Student: The target is a 2Fe-2S ferredoxin: MPTISFVYADGSSKTVVTQSGLSILDIAREHNVDLEGACEGSLACATCHVVLPKNFYDKLPPPTEAEEDMLDLAFGLTTTSRLGCQVIVTDEFDGMVVTIPSTTRNIK

The starting design is a 72-residue minibinder: SRREERRRLLRKRAEFLDEIVRIEEKYNLKIRRLRREGGSAAEIRKAQRKRRGYLRANYQFLERAERALRAQ

Here is the predicted structure of the unmutated complex.
Amino acid sequence: MPTISFVYADGSSKTVVTQSGLSILDIAREHNVDLEGACEGSLACATCHVVLPKNFYDKLPPPTEAEEDMLDLAFGLTTTSRLGCQVIVTDEFDGMVVTIPSTTRNIK
Amino acid sequence: SRREERRRLLRKRAEFLDEIVRIEEKYNLKIRRLRREGGSAAEIRKAQRKRRGYLRANYQFLERAERALRAQ
Repeated sequence: MPTISFVYADGSSKTVVTQSGLSILDIAREHNVDLEGACEGSLACATCHVVLPKNFYDKLPPPTEAEEDMLDLAFGLTTTSRLGCQVIVTDEFDGMVVTIPSTTRNIK
Repeated sequence: SRREERRRLLRKRAEFLDEIVRIEEKYNLKIRRLRREGGSAAEIRKAQRKRRGYLRANYQFLERAERALRAQ
């Protein structure tokens, strides 16, 4: 059962133990982590935008064209940004730190 | 609570309105560039289909949020 840590822009964090096979958005919902998913994983929005550590990002299949299209609309994009509804967590992701970017445009 | 639910619905409404603007800006610019720079008809049609599909999805979510707000 992988352990995942969510870290917010203010530096606060929440660490949860979860099941393999759930998306980051699913995990956040089950554990009351404040991660938005306004379109409920339908790739109609970018509200579940997360930033992943590069070593874990590199293990993921590349995003689909639809994920890339919606992710391009997100604020605060990094080279390791994904949509949380599209990232399936398995046991190999144990210890991953998921950064939840600020929901505001002011990232200073 | 009802107040928290209303606040959540207003936030969703705002997010979908913002998303619609971004989709329009992105694809309108892409289509203009394709036309000016000699992009193929197939490339232009693909961009138009994406714009239409993403807008349709976002308007559906916007309408759901607005309907829920009216029911409050």

How does it sit on the target?

Tutor: All structures and outcomes here are computed, with no experimental check. The binder uses two helices. On helix 1, K12, E15, F16 and E19 meet a target loop stretching from E36 to T47, while K26 pairs with target D69 and D72. On helix 2, K46, K50 and Y54 face the target's acidic helix around E65 and D69, and N58, F61 and R64 reach the loop.

Student: Binder K12 rests against target A38. What does K12→Y do?

Tutor: Predicted binding is essentially unchanged, so the start remains our working design. Tyrosine also lies against A38, suggesting that this contact doesn't require lysine.

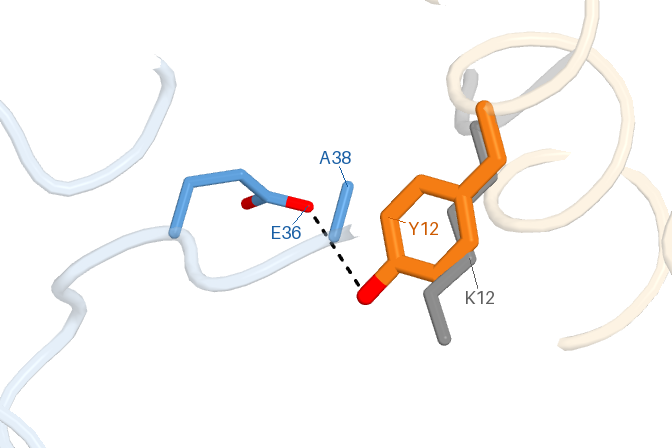
K12→Y beside target E36 and A38, with the old side chain gray, the new one orange and target residues blue. Each close-up shows one of several predicted models, with close polar atoms joined by dashes; the text follows the consensus of the predictions, so the two can differ.

Student: Binder Y54 hydrogen-bonds to target D69 and leans on D69 and M70. What about Y54→K?

Tutor: A large predicted loss. No reliable bound arrangement emerges, so there are no new contacts to read. Positive charge apparently can't replace the ring and hydroxyl, even beside an aspartate.

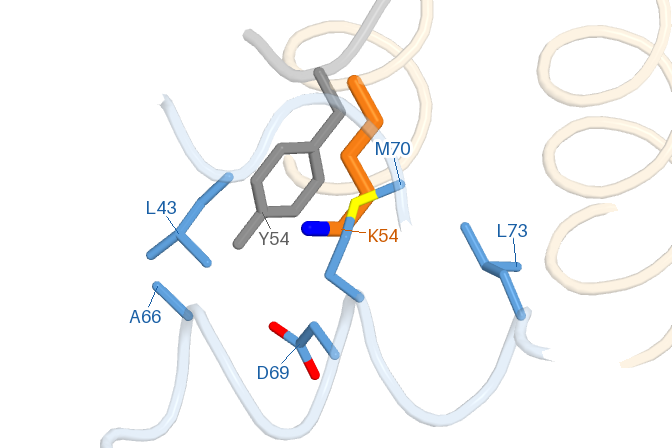
Y54→K near target L43, D69 and M70.

Student: And Y54→N, facing the same D69 and M70?

Tutor: Predicted binding is sharply reduced, and the binder's placement is uncertain. Asparagine can hydrogen-bond, but is probably too short to span the gap tyrosine fills.

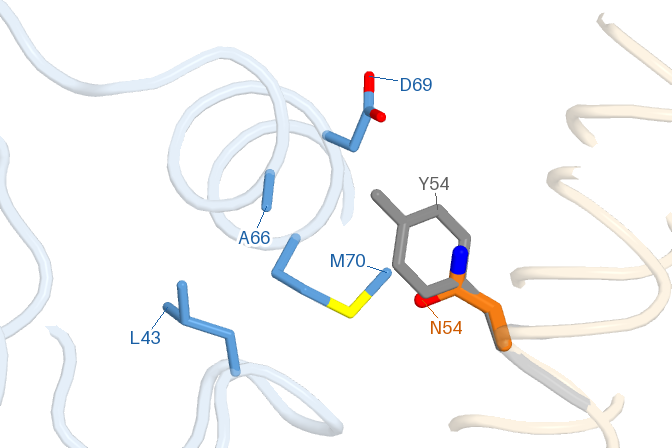
Y54→N, overlaid on the earlier design's pose, near target D69 and M70.

Student: Binder R11 grazes target E36, and binder Y27 grazes target D69. What if R11→Y and Y27→L come together?

Tutor: The pair brings a large predicted loss, with no dependable complex. Such faint contacts don't explain it, and neither mutation can be blamed alone.

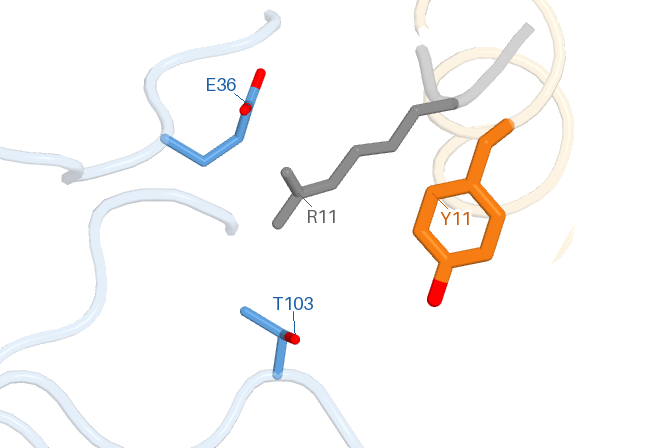
R11→Y, overlaid on the earlier design's pose, near target E36 and T103.

Student: Binder F16 sits against target A38 and C39. How does F16→Y fare?

Tutor: Predicted binding is greatly reduced, leaving no convincing placement. Only a hydroxyl is added, so this spot may be too tight for it, or may bury it without a partner.

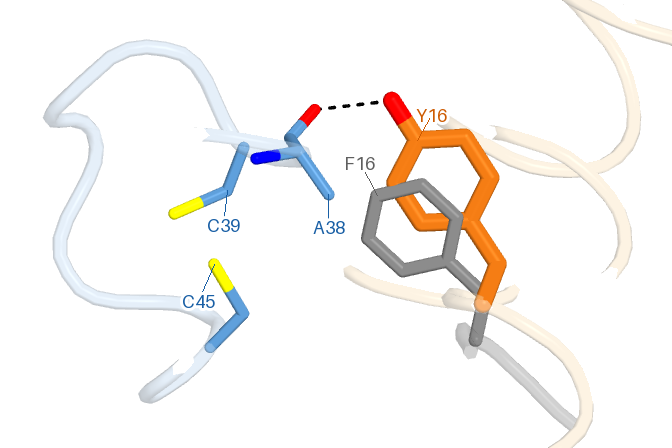
F16→Y beside target A38, C39 and C45.

Student: Back at binder Y54, against target D69 and M70, what about Y54→W?

Tutor: A large predicted loss, without a trustworthy structure. Tryptophan is aromatic, but bulkier and lacking the hydroxyl. Taken with lysine and asparagine, it suggests the site suits tyrosine's particular shape and hydrogen bond.

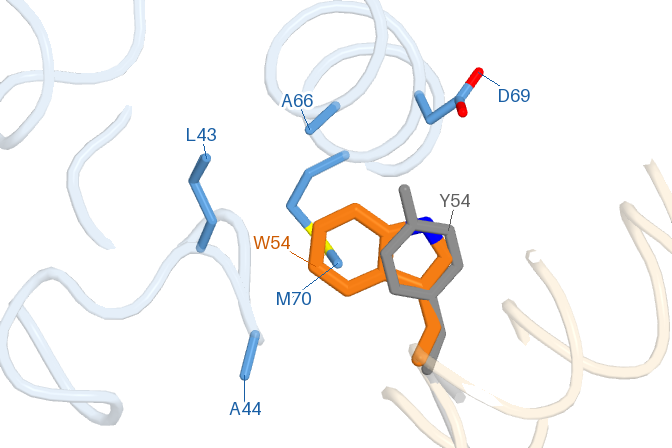
Y54→W among target L43, A44, D69 and M70.

Student: Binder F61 covers target C39, S42 and A44. What happens with F61→A?

Tutor: Predicted binding falls steeply, and the binder finds no clear position. At this stage the design seems to depend on the ring's contact with the loop.

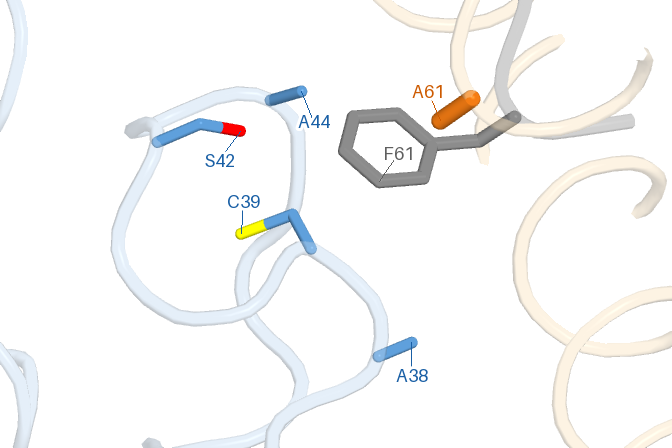
F61→A beside target C39, S42 and A44.

Student: Suppose that ring gets F61→Y, along with I23→K, where the binder only brushes target L73?

Tutor: That variant shows a large predicted loss and no settled pose. A charge beside leucine or a hydroxyl against the loop could each be costly, but their effects can't be separated.

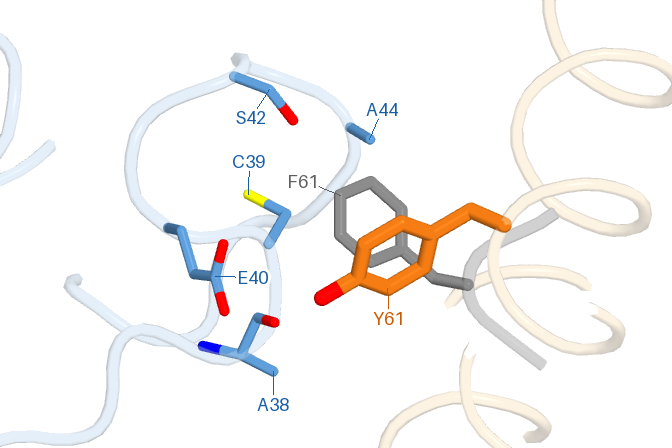
F61→Y, overlaid on the earlier design's pose, near target C39, S42 and A44.

Student: What about Y27→F alone, at the binder's glancing contact with target D69?

Tutor: Predicted binding holds level, so we keep the starting design. Phenylalanine still skims D69, though binder K26 loses its hydrogen bond to that residue's backbone. This hydroxyl looks dispensable.

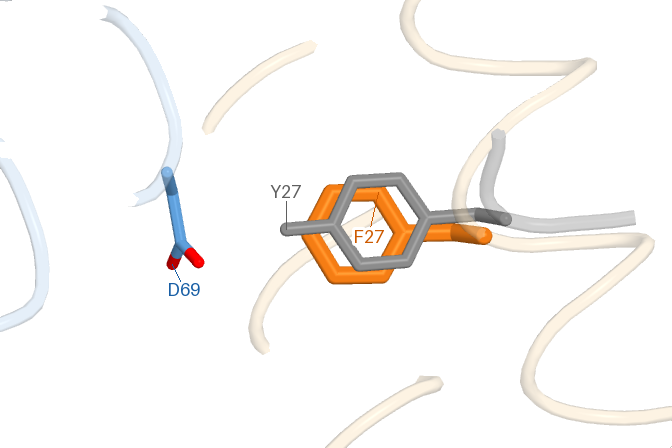
Y27→F beside target D69.

Student: Binder E15 lies against target T47 and E36, another acid. What does E15→L do?

Tutor: It gives a predicted gain and becomes the working design. Leucine contacts target A38, T47 and I107. Trading charge repulsion for nonpolar packing is the likely benefit.

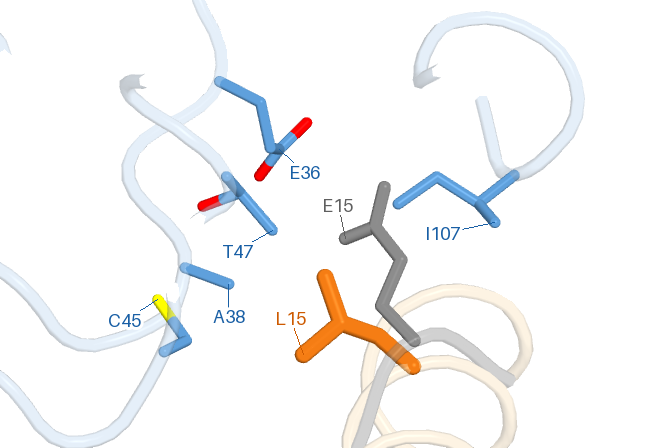
E15→L among target E36, A38, T47 and I107.

Student: Binder K50 forms salt bridges with target E65 and D69. What if we add K50→N?

Tutor: Predicted binding is reduced, so lysine stays. Asparagine hardly reaches either acid, and the missing salt bridges probably account for the loss.

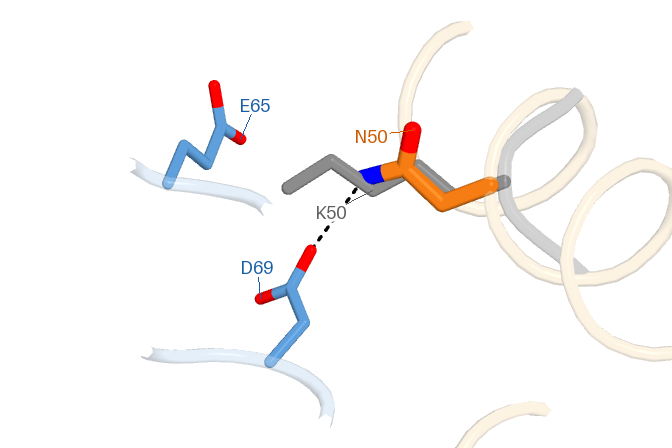
K50→N facing target E65 and D69.

Student: Binder K46 also pairs with target E65. How about K46→R?

Tutor: There's no real predicted change, and it isn't kept. Arginine makes only a faint contact with E65, so this bridge seems less important than those from K50.

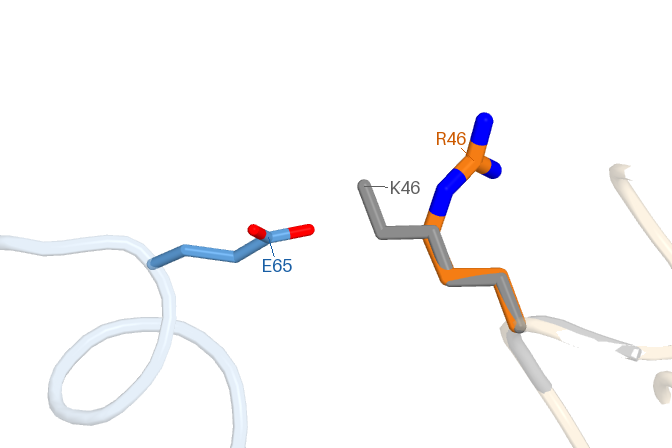
K46→R beside target E65.

Student: And R64→K, where the binder has a salt bridge to target E40?

Tutor: Predicted binding is about the same, and the working design keeps arginine. Lysine preserves the bridge, so either positive side chain appears to serve.

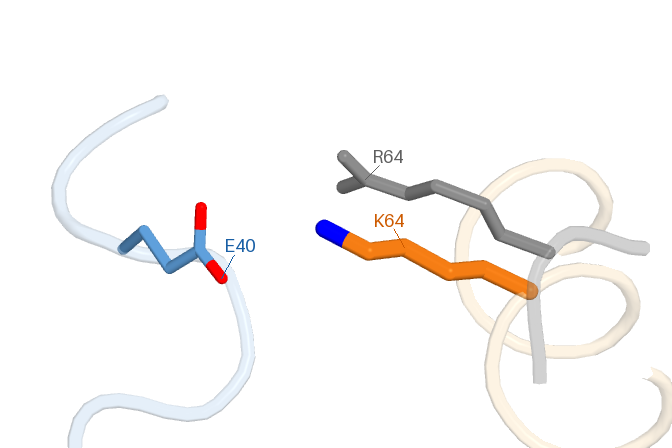
R64→K beside target E40.

Student: Binder F16 still rests on target A38 and C39. What does F16→I do?

Tutor: Predicted binding is improved, and I16 joins L15 in the working design. Isoleucine itself scarcely meets A38, but other contacts shift. Binder K12 gains a salt bridge to target E40, binder E19 meets target T47, and binder F61 trades target A44 for E40. A smaller nonpolar residue may let the helices settle better, which would also fit the loss with the larger tyrosine.

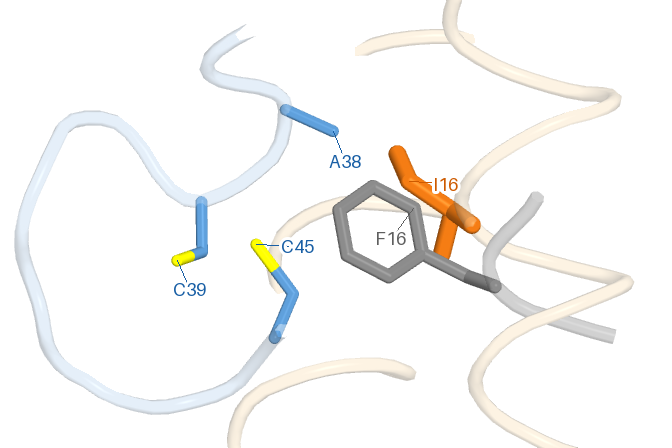
F16→I beside target A38, C39 and C45.

Student: Binder F61 now touches target C39, E40 and S42. What about F61→G?

Tutor: Predicted binding is roughly unchanged, and F61 stays. Glycine makes no lasting target contact, and binder I23 slips off target L73. The contacts don't explain why this is tolerated when alanine was so costly. Perhaps, with L15 and I16 present, the design relies less on the ring.

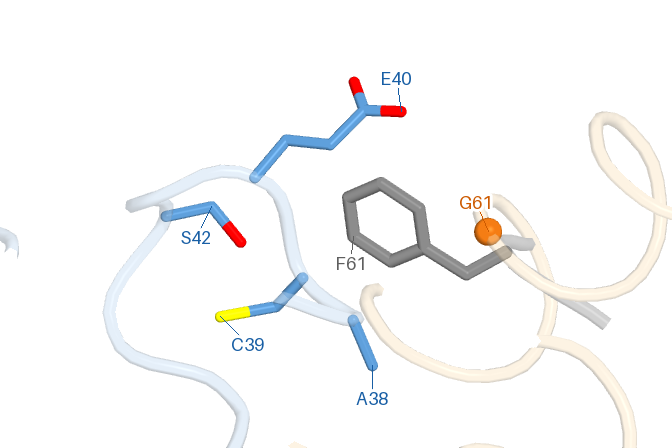
F61→G near target C39, E40 and S42.

Student: And F61→I, against those same loop residues?

Tutor: Neither a predicted gain nor a loss, so the working design stands. Isoleucine touches target C39, and binder N58 gains packing against target A44. Position 61 does seem permissive in this background.

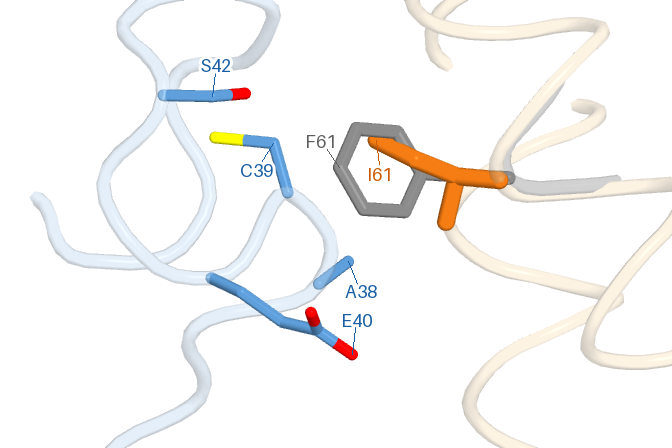
F61→I near target C39, E40 and S42.

Student: Binder R22 lies against target L73 and hydrogen-bonds to its backbone, close to the target's positive R105. What does R22→E do?

Tutor: It brings a predicted loss and is dropped. Glutamate forms a salt bridge with R105, but the L73 contacts disappear, and binder E19 leaves target T47. The new charge pair apparently can't repay that.

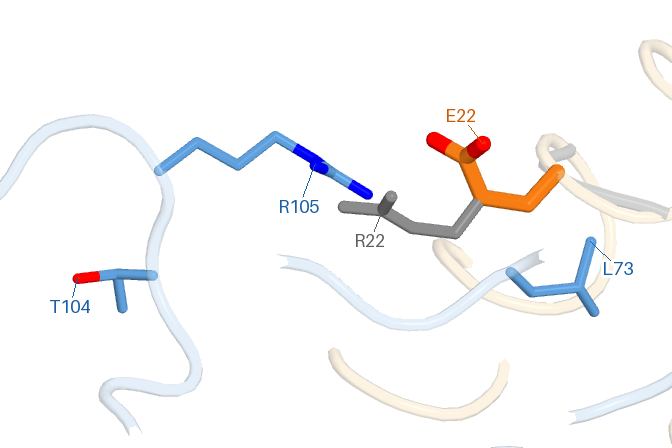
R22→E near target L73, T104 and R105.

Student: Binder K12 touches target A38 and pairs with E40, while binder R22 still holds target L73. What about K12→Q with R22→L?

Tutor: Predicted binding is improved, and both are carried forward. Glutamine gives up the salt bridge but stays against A38 and hydrogen-bonds to its backbone. Leucine loses arginine's hydrogen bond but keeps the packing on L73, with no positive charge near target R105. Given the glutamate result, that packing may matter more than pairing with R105, though neither mutation can take the credit alone.

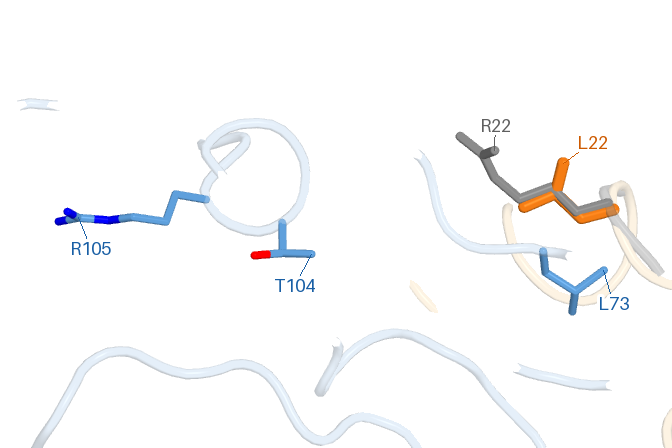
R22→L near target L73, T104 and R105.

Student: Which design comes out best overall?

Tutor: The one carrying K12→Q, E15→L, F16→I and R22→L, with a large predicted gain over the start and a confidently modelled interface: SRREERRRLLRQRALILDEIVLIEEKYNLKIRRLRREGGSAAEIRKAQRKRRGYLRANYQFLERAERALRAQ

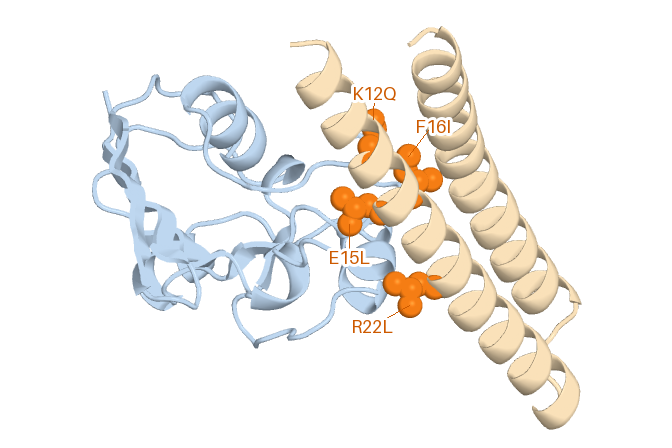
The final complex, with the target pale blue, the binder pale orange and side chains that differ from the start as orange spheres.

Student: So what does this target want from a binder?

Tutor: Along binder helix 1, the predictions favor moderate-sized nonpolar side chains: leucine at 15 against target A38 and T47, and isoleucine at 16. Leucine at 22 on target L73 and glutamine at 12 bonding to the target's backbone are favored as a pair. On helix 2, they favor tyrosine at 54 against target D69 and M70, and a long positive side chain at 50 between target E65 and D69. Binder E19, K26 and N58 also make polar contacts, but no variant tests them.

The predictions argue against acids at binder positions 15 and 22, tyrosine at 16, a short neutral residue at 50, and replacing Y54. Positions 46 and 64 accept lysine or arginine. The ring at 61 appears expendable only after the mutations at 15 and 16, so a substitution tolerated in one design may be costly in another.